Side-chain changes in a minibinder against an NTF2 family protein

The target was a nuclear transport factor 2 (NTF2) family protein from Actinomycetes, possibly a single domain of it: MDDELDRLRREVRQLRDHEEIRQLLFRYARGVDRADLELIRSVYAEGGTDHHGPFDGPGHDFAGVVVDGAKAVWDHVGNHHITNHYIELDGDRARAEVYFLACHPHADNGHPELAVMSGRYLDELERREGAWGIVRRTVISDWTRNHFGGAEWEKTTERGGYPGGRRGGADPSYEFFG

The starting design was a helical minibinder of 66 residues: SPVETFAKHMPKMSAKNAESVRKTVEWVGLFASRKKVQEIASLLLKWHADDPDKVATLKELQEKYS

Folding the sequences together gives this model.
């Protein structure tokens, strides 16, 4: 009885951990898309970092960069779609590979255009006092498209200071999960 | 202005050298119009007017996003 209850408690905690991490990821996407500073800040653990293109620093500071950036450069609301994800739990720690598709409508010389970034978050997370938070996020760019020229199909994966995705074991996710 | 407010974060990301400036402007270019990239590059030209390598890089970027 006590051994089975302990096993069930561990299994339930694992399921809840997966769901709580998913909800954290959805809060981030909502926060970015709504330019909601406190919602974005809420996903980072105290001292958590975000390595996001040319930004490398506290996640709480990155939230301000994103909100101010949205006000400055987004012509229309955009969407971050959190999609397939792979989570490795280890007690109160976790590592997640999270796919996203980010879409930013804008106008370029009067023509409607769509900027797209397909990438992944490599998140290290900790559960502290009953709440999961990001302690280290690295953003991987797999591909991007902005600007309407075929010339912009060149290798833009690593533009903007992002480490690039790779096929096979050279992809940063292999070292990340190592 | 909103552009100036956003650009005030850029020294945290890209103030060190011309390559850092390039990465930051190209980062904006991943999700914004060419007009917005030009606005940011123009502001950065004013702020880095005393650094010839950054000026050259910003002028190249203005041409790229023209």
């Amino acid at each position: 009885m006590d051994d089975e209850l302990d096993r069930l408690r561990r299994e339930v905690r694992q399921l809840r951990d997966h769901e709580e991490i998913r909800q954290l990821l959805f809060r981030y996407a909502r926060g970015v898309d709504r330019a909601d500073l406190e919602l974005i800040r809420s996903v980072y653990a105290e001292g958590g970092t975000d390595h996001h293109g040319p930004f490398d620093g506290p996640g709480h500071d990155f939230a301000g960069v994103v909100v101010d950036g949205a006000k400055a450069v987004w012509d229309h609301v955009g969407n971050h779609h959190i999609t397939n994800h792979y989570i490795e739990l280890d007690g109160d720690r976790a590592r997640a590979e999270v796919y996203f598709l980010a879409c930013h409508p804008h106008a370029d010389n009067g023509h409607p255009e769509l900027a797209v970034m397909s990438g992944r978050y490599l998140d290290e997370l900790e559960r502290r006092e009953g709440a999961w938070g990001i302690v280290r996020r690295t953003v991987i760019s797999d591909w991007t498209r902005n600007h309407f020229g075929g010339a912009e199909w060149e290798k833009t994966t690593e533009r903007g200071g992002y480490p690039g995705g790779r096929r096979g074991g050279a992809d940063p996710s292999y070292e990340f999960f190592g | 202005s909103p552009v100036e407010t956003f650009a005030k974060h850029m020294p945290k990301m890209s103030a060190k050298n011309a390559e850092s400036v390039r990465k930051t402007v190209e980062w904006v270019g991943l999700f914004a119009s060419r007009k917005k990239v030009q606005e940011i590059a123009s502001l950065l030209l004013k702020w880095h007017a005393d650094d010839p390598d950054k000026v050259a890089t910003l002028k190249e970027l203005q041409e790229k996003y023209s």

The site included a helical stretch of the target from Phe62 to Val73, strand residues such as His104 and Asp108, and loops bearing Pro54, Asn146, Phe148, Arg159 and Tyr162. The binder's first helix lay along target Val65, Asp68 and Ala72, its second presented Trp27, Leu30 and Phe31, and its third approached Asp108. Every structure and every effect on binding described here came from computational prediction, and none was measured. Each variant was compared with its parent, the best design up to that point.

The variant combining p.Pro2Asp, p.Phe6Tyr and p.Met13Lys was predicted to be unfavorable to binding. In the binder's first helix, Met13 had rested against target Pro54, Phe55 and Val65, whereas Lys13 only grazed Asp56. Tyr6 kept the contacts of the phenylalanine, and Asp2 added target Lys71 to the existing contact with Ala72. A charged side chain withdrawing from a hydrophobic patch was a plausible cause, although the mutations were not separated. The starting design remained the parent.

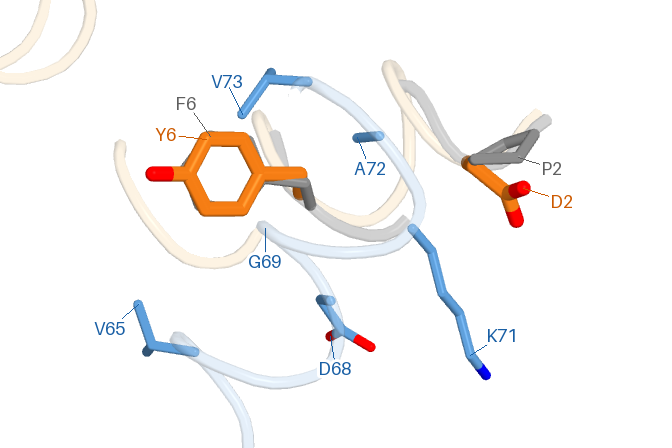
The p.Phe6Tyr and p.Pro2Asp mutations near target Asp68, Lys71, Ala72 and Val73, with old side chains in gray, new ones in orange and target residues in blue. These views use one predicted model apiece and draw its polar contacts as dashes; only those that persist from model to model count as bonds in the text.

The p.Gly29Ala variant was expected to bind about as well as the parent. This position in the second helix made a hydrogen bond to target Asn146 through its backbone, which alanine could do equally well. The added methyl group found no new partner, and the mutation was not kept.

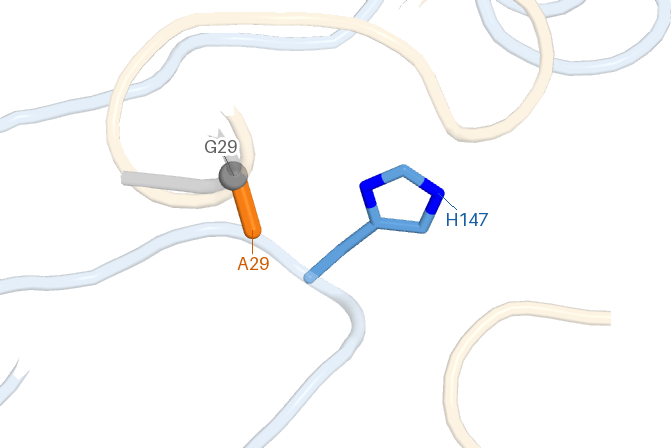
The p.Gly29Ala mutation beside target His147.

When introduced into the binder, p.Phe31Leu improved predicted binding. Phe31, at the end of the second helix, had lain against target Val73 and His104. Leucine retained His104 and exchanged Val73 for Ala115 and Val116. Nearby, binder Glu26 formed a salt bridge with target Arg159, while binder Trp27 and the backbone of Val28 engaged target Trp74. The smaller, branched side chain may have let the helix settle differently. This variant became the parent.

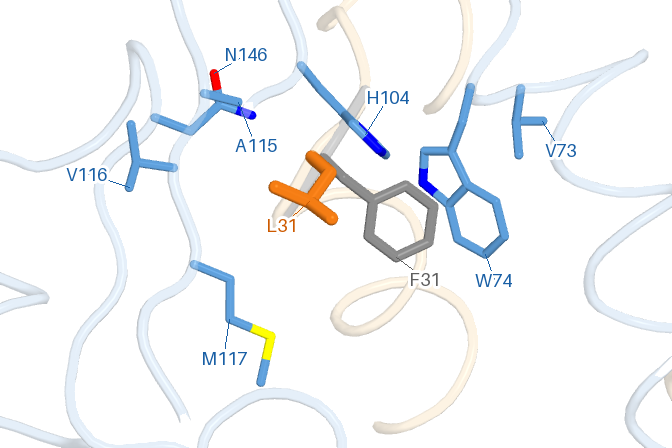
The p.Phe31Leu mutation among target Val73, Trp74, His104, Ala115 and Val116.

In the new parent, p.Glu26Asp appeared unfavorable to predicted binding. Aspartate carried the same charge and still touched target Arg159, but the salt bridge was gone, probably because the side chain was one methylene shorter. Neighboring binder Trp27 also lost contact with target Phe62, Trp74 and Gly160. Glutamate was retained.

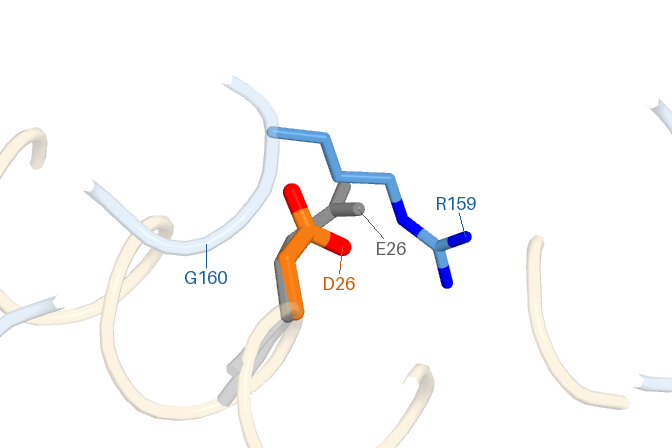
The p.Glu26Asp mutation beside target Arg159 and Gly160.

The variant carrying p.Pro11Tyr, p.Gly29Ala and p.Leu31Phe was expected to bind more tightly than the parent. Ala29 now touched target Phe148 and made backbone hydrogen bonds to Arg159 as well as Asn146. The restored Phe31 returned to target Val73 and His104, and the contacts with Trp74 disappeared. Position 11 had no consistent contact with the target as either proline or tyrosine, but removing a proline from within the first helix may have made that helix more regular. Since alanine alone had been neutral and leucine had earlier outperformed phenylalanine, p.Pro11Tyr was a reasonable candidate for the gain, but it was never tested alone. All three mutations passed into the new parent.

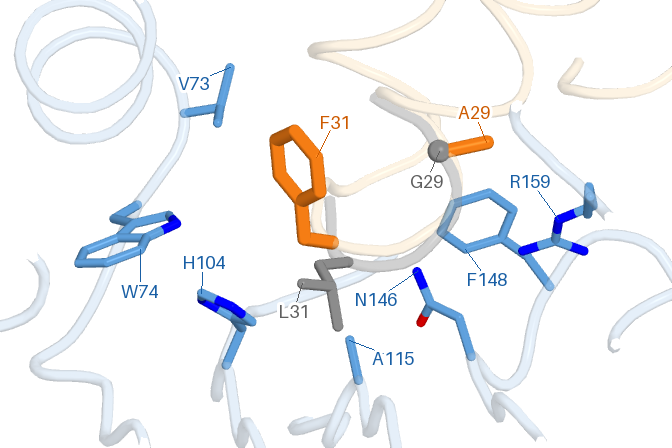
The p.Leu31Phe and p.Gly29Ala mutations with target Val73, His104, Asn146, Phe148 and Arg159.

Introducing p.His9Ile impaired predicted binding. From the first helix, His9 had packed against target Val65 and Asp68 and formed a hydrogen bond with the latter. Isoleucine preserved the packing but could offer the carboxylate no polar partner, which probably explained the decline. Binder Thr5 also lost touch with target Asp68. The mutation was discarded.

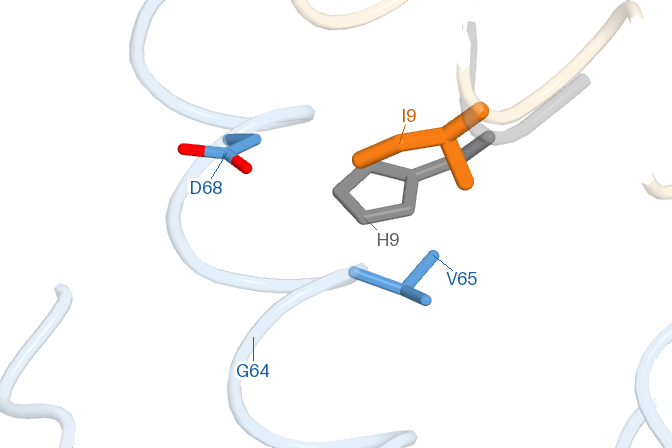
The p.His9Ile mutation beside target Gly64, Val65 and Asp68.

One helical turn earlier, p.Thr5Ile seemed inconsequential for predicted binding. Threonine and isoleucine are both branched at the beta carbon, and both simply leaned on target Asp68. Unlike His9, Thr5 had no hydrogen bond with the target to lose. The parent was unchanged.

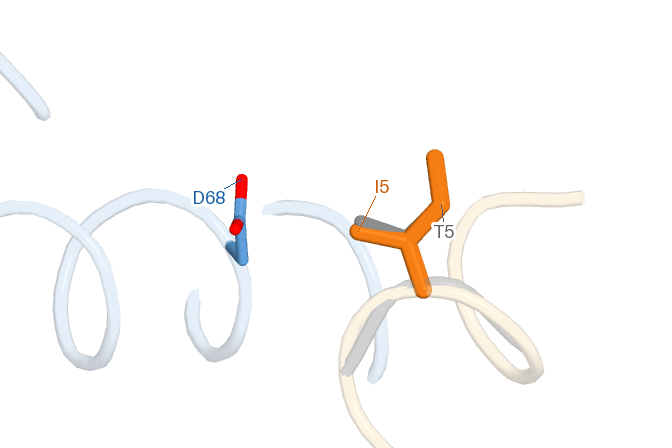
The p.Thr5Ile mutation beside target Asp68.

The variant with p.Pro2Tyr, p.Arg34Met and p.Val37Leu was expected to bind less tightly than the parent. In the third helix, Arg34 had made a salt bridge and a backbone hydrogen bond with target Asp108 while lying against Phe148. Methionine kept only the Phe148 contact. Leu37 packed more fully on that ring than valine had, and Tyr2 touched target Lys71 and Ala72 just as proline did. Losing the positive charge opposite Asp108 was the likeliest cause, though the combination could not establish it. None of these mutations was kept.

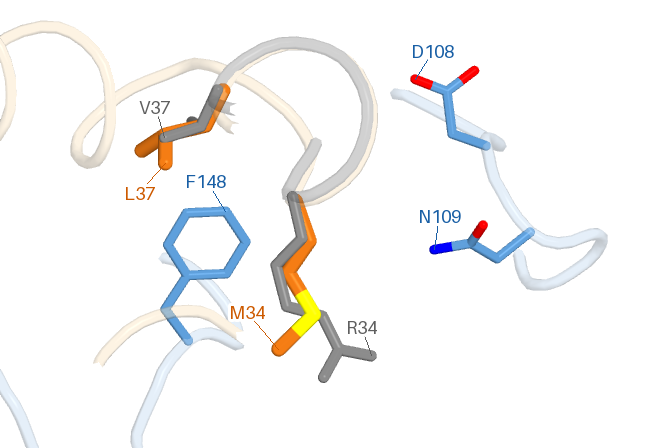
The p.Arg34Met and p.Val37Leu mutations near target Asp108, Asn109 and Phe148.

On its own, p.Glu26Pro weakened predicted binding. Proline gave up both the salt bridge and the packing with target Arg159, and binder Leu30 lost contact with that arginine too. Proline also lacks the amide hydrogen needed within a helix, so it may have distorted the second helix. As with aspartate, the result suggested a need for an acidic side chain of sufficient reach, and Glu26 stayed.

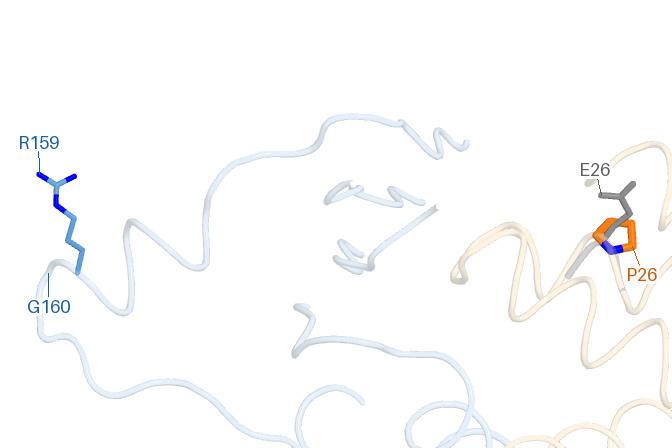
The p.Glu26Pro mutation beside target Arg159 and Gly160.

The p.Arg34Lys mutation appeared to make little difference to predicted binding. Lysine kept the packing and backbone hydrogen bond with target Asp108, and it touched His147 in place of Phe148. The salt bridge was no longer seen, so that particular pairing was apparently dispensable when a long, positively charged side chain still lay against the aspartate. Arginine remained in the parent.

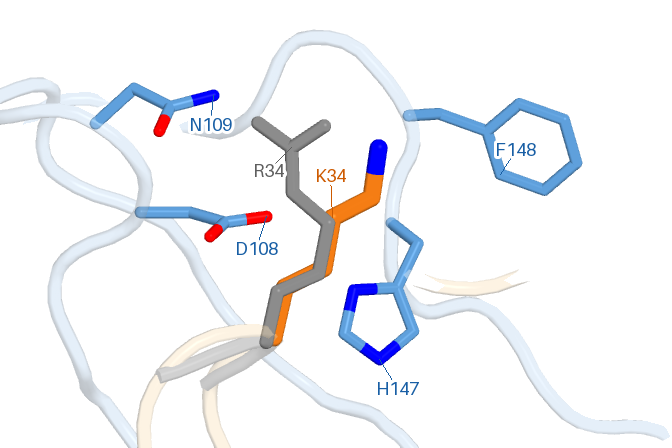
The p.Arg34Lys mutation near target Asp108, His147 and Phe148.

The p.Val37Leu variant was expected to bind as well as the parent. Valine had only brushed target Phe148, and leucine this time made no lasting contact, consistent with a position at the margin of the site. The mutation was not adopted, but its neutrality pointed to p.Arg34Met or p.Pro2Tyr as the source of the earlier loss.

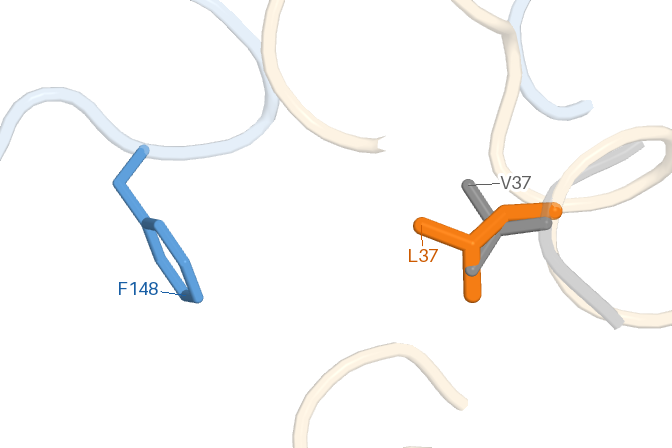
The p.Val37Leu mutation near target Phe148.

Introduced together, p.Pro2Ala, p.Glu26Asn and p.Trp27Asp severely impaired predicted binding. Binder Trp27 had spread across target Pro54, Phe62, Val65, Gly160 and Tyr162 and formed a hydrogen bond with the tyrosine. Aspartate reached only Pro54. Asn26 no longer engaged target Arg159, binder Leu30 came away from Arg159 and Tyr162, and Ala2 preserved the contacts of proline. Replacing a large aromatic ring with a small charged group in a mostly hydrophobic pocket probably accounted for much of the damage, although the change at position 26 could also have contributed. The parent was retained.

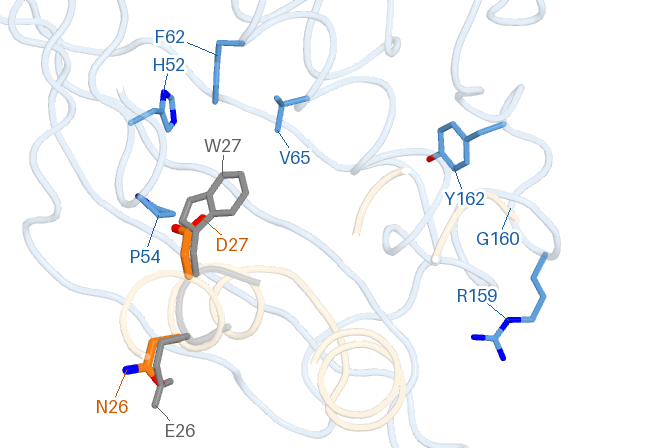
The p.Trp27Asp and p.Glu26Asn mutations with target Pro54, Phe62, Val65, Arg159 and Tyr162.

Placed in the parent, p.Arg34Ser seemed unfavorable to predicted binding. The short, neutral serine scarcely reached target Asp108 and left Phe148 altogether. The salt bridge between binder Glu26 and target Arg159 also disappeared, suggesting a wider shift of the binder. Taken with the lysine and methionine variants, this implied that position 34 benefited from length and positive charge together. Serine was not kept.

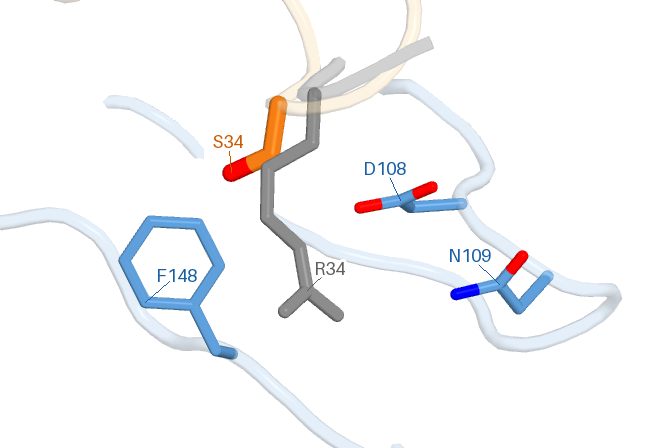
The p.Arg34Ser mutation near target Asp108, Asn109 and Phe148.

The p.Phe6Met variant was expected to bind less tightly than the parent. Phe6 had covered target Asp68, Gly69, Ala72 and Val73, where the small glycine and alanine left room for a flat ring against the helix. Methionine touched only Gly69 and Ala72, and binder Phe31 also lost its contact with Val73. New backbone hydrogen bonds to target Asn146 and His147 evidently did not compensate, and phenylalanine stayed.

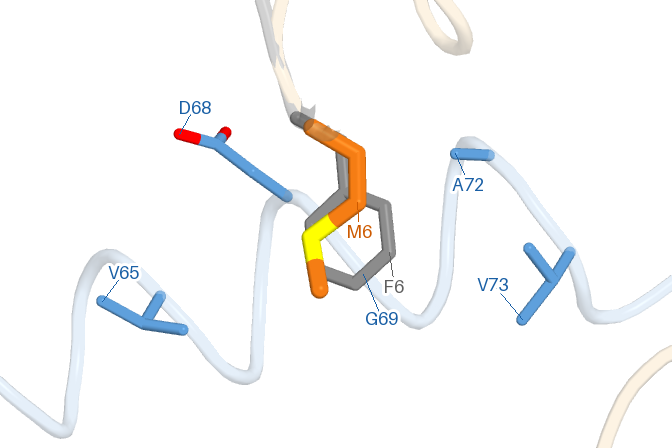
The p.Phe6Met mutation against target Asp68, Gly69, Ala72 and Val73.

In combination, p.Pro2Asp, p.Phe6Leu and p.His9Gln reduced predicted binding. Gln9 reproduced the contacts of histidine, including the hydrogen bond to target Asp68, and Asp2 kept those of proline. Leu6, like methionine, failed to reach target Val73. That gap offered a possible explanation, but no single mutation could be held responsible. The parent again stood.

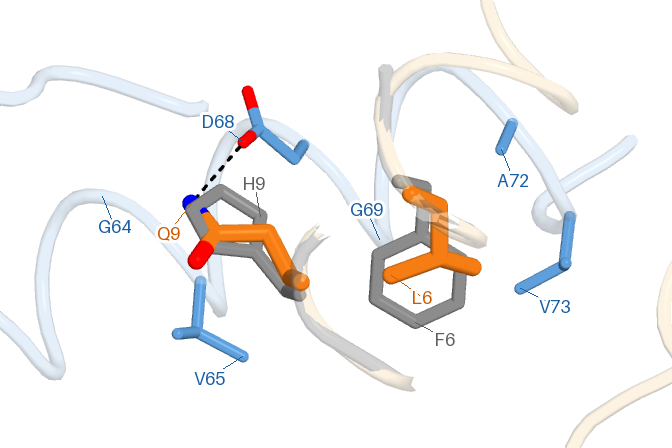
The p.Phe6Leu and p.His9Gln mutations along target Val65, Asp68, Gly69, Ala72 and Val73.

The set of p.Phe6Lys, p.His9Gln and p.Phe31Trp was predicted to be strongly unfavorable to binding. The binder could not be placed on the target with confidence, so contacts could not explain the result. On chemical grounds, lysine would have brought a charge to the largely nonpolar surface under Phe6, and tryptophan might have been too bulky beside target Val73 and His104. The variant was discarded.

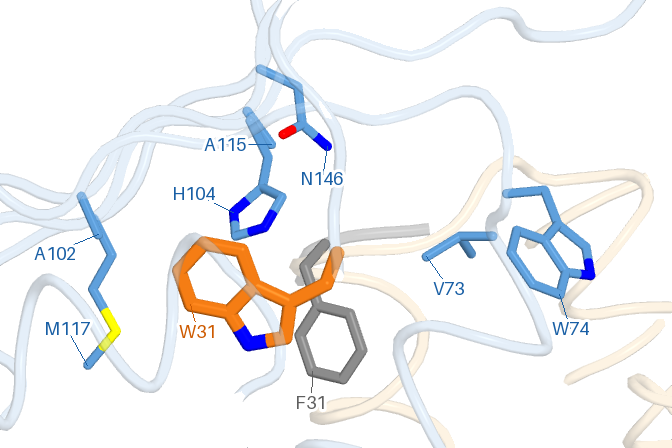
The p.Phe31Trp mutation near target Val73, Trp74, His104 and Ala115.

The best design overall was therefore the variant made with p.Pro11Tyr, p.Gly29Ala and p.Leu31Phe: SPVETFAKHMYKMSAKNAESVRKTVEWVALFASRKKVQEIASLLLKWHADDPDKVATLKELQEKYS

Because position 31 had reverted to phenylalanine, it differed from the starting design only at Tyr11 and Ala29. It was nevertheless predicted to bind far better, and its interface was modelled with confidence.

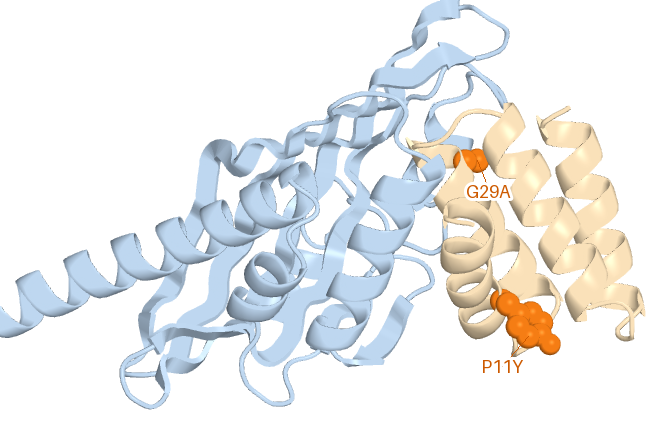
The final complex, with the target in pale blue, the binder in pale orange and the side chains that differ from the start as orange spheres.

For this target, the predictions favored a hydrophobic center with well-matched polar residues around it. The center comprised binder Trp27 in the pocket lined by target Pro54, Phe62, Val65 and Tyr162, Phe6 across target Gly69, Ala72 and Val73, and phenylalanine or leucine at position 31 against target His104, supported by binder Met13 and Leu30. Around it, they favored a hydrogen-bonding side chain at position 9 for target Asp68, glutamate at 26 for target Arg159, and arginine or lysine at 34 for target Asp108. Tyr11 and Ala29 were favored together, while positions 5 and 37 tolerated the aliphatic replacements tried. The changes to avoid were loss of the ring at 6, isoleucine at 9, aspartate or proline at 26, and a short neutral residue at 34. Charges at 6, 13 or 27 and tryptophan at 31 were also suspect, although they were seen only in combinations.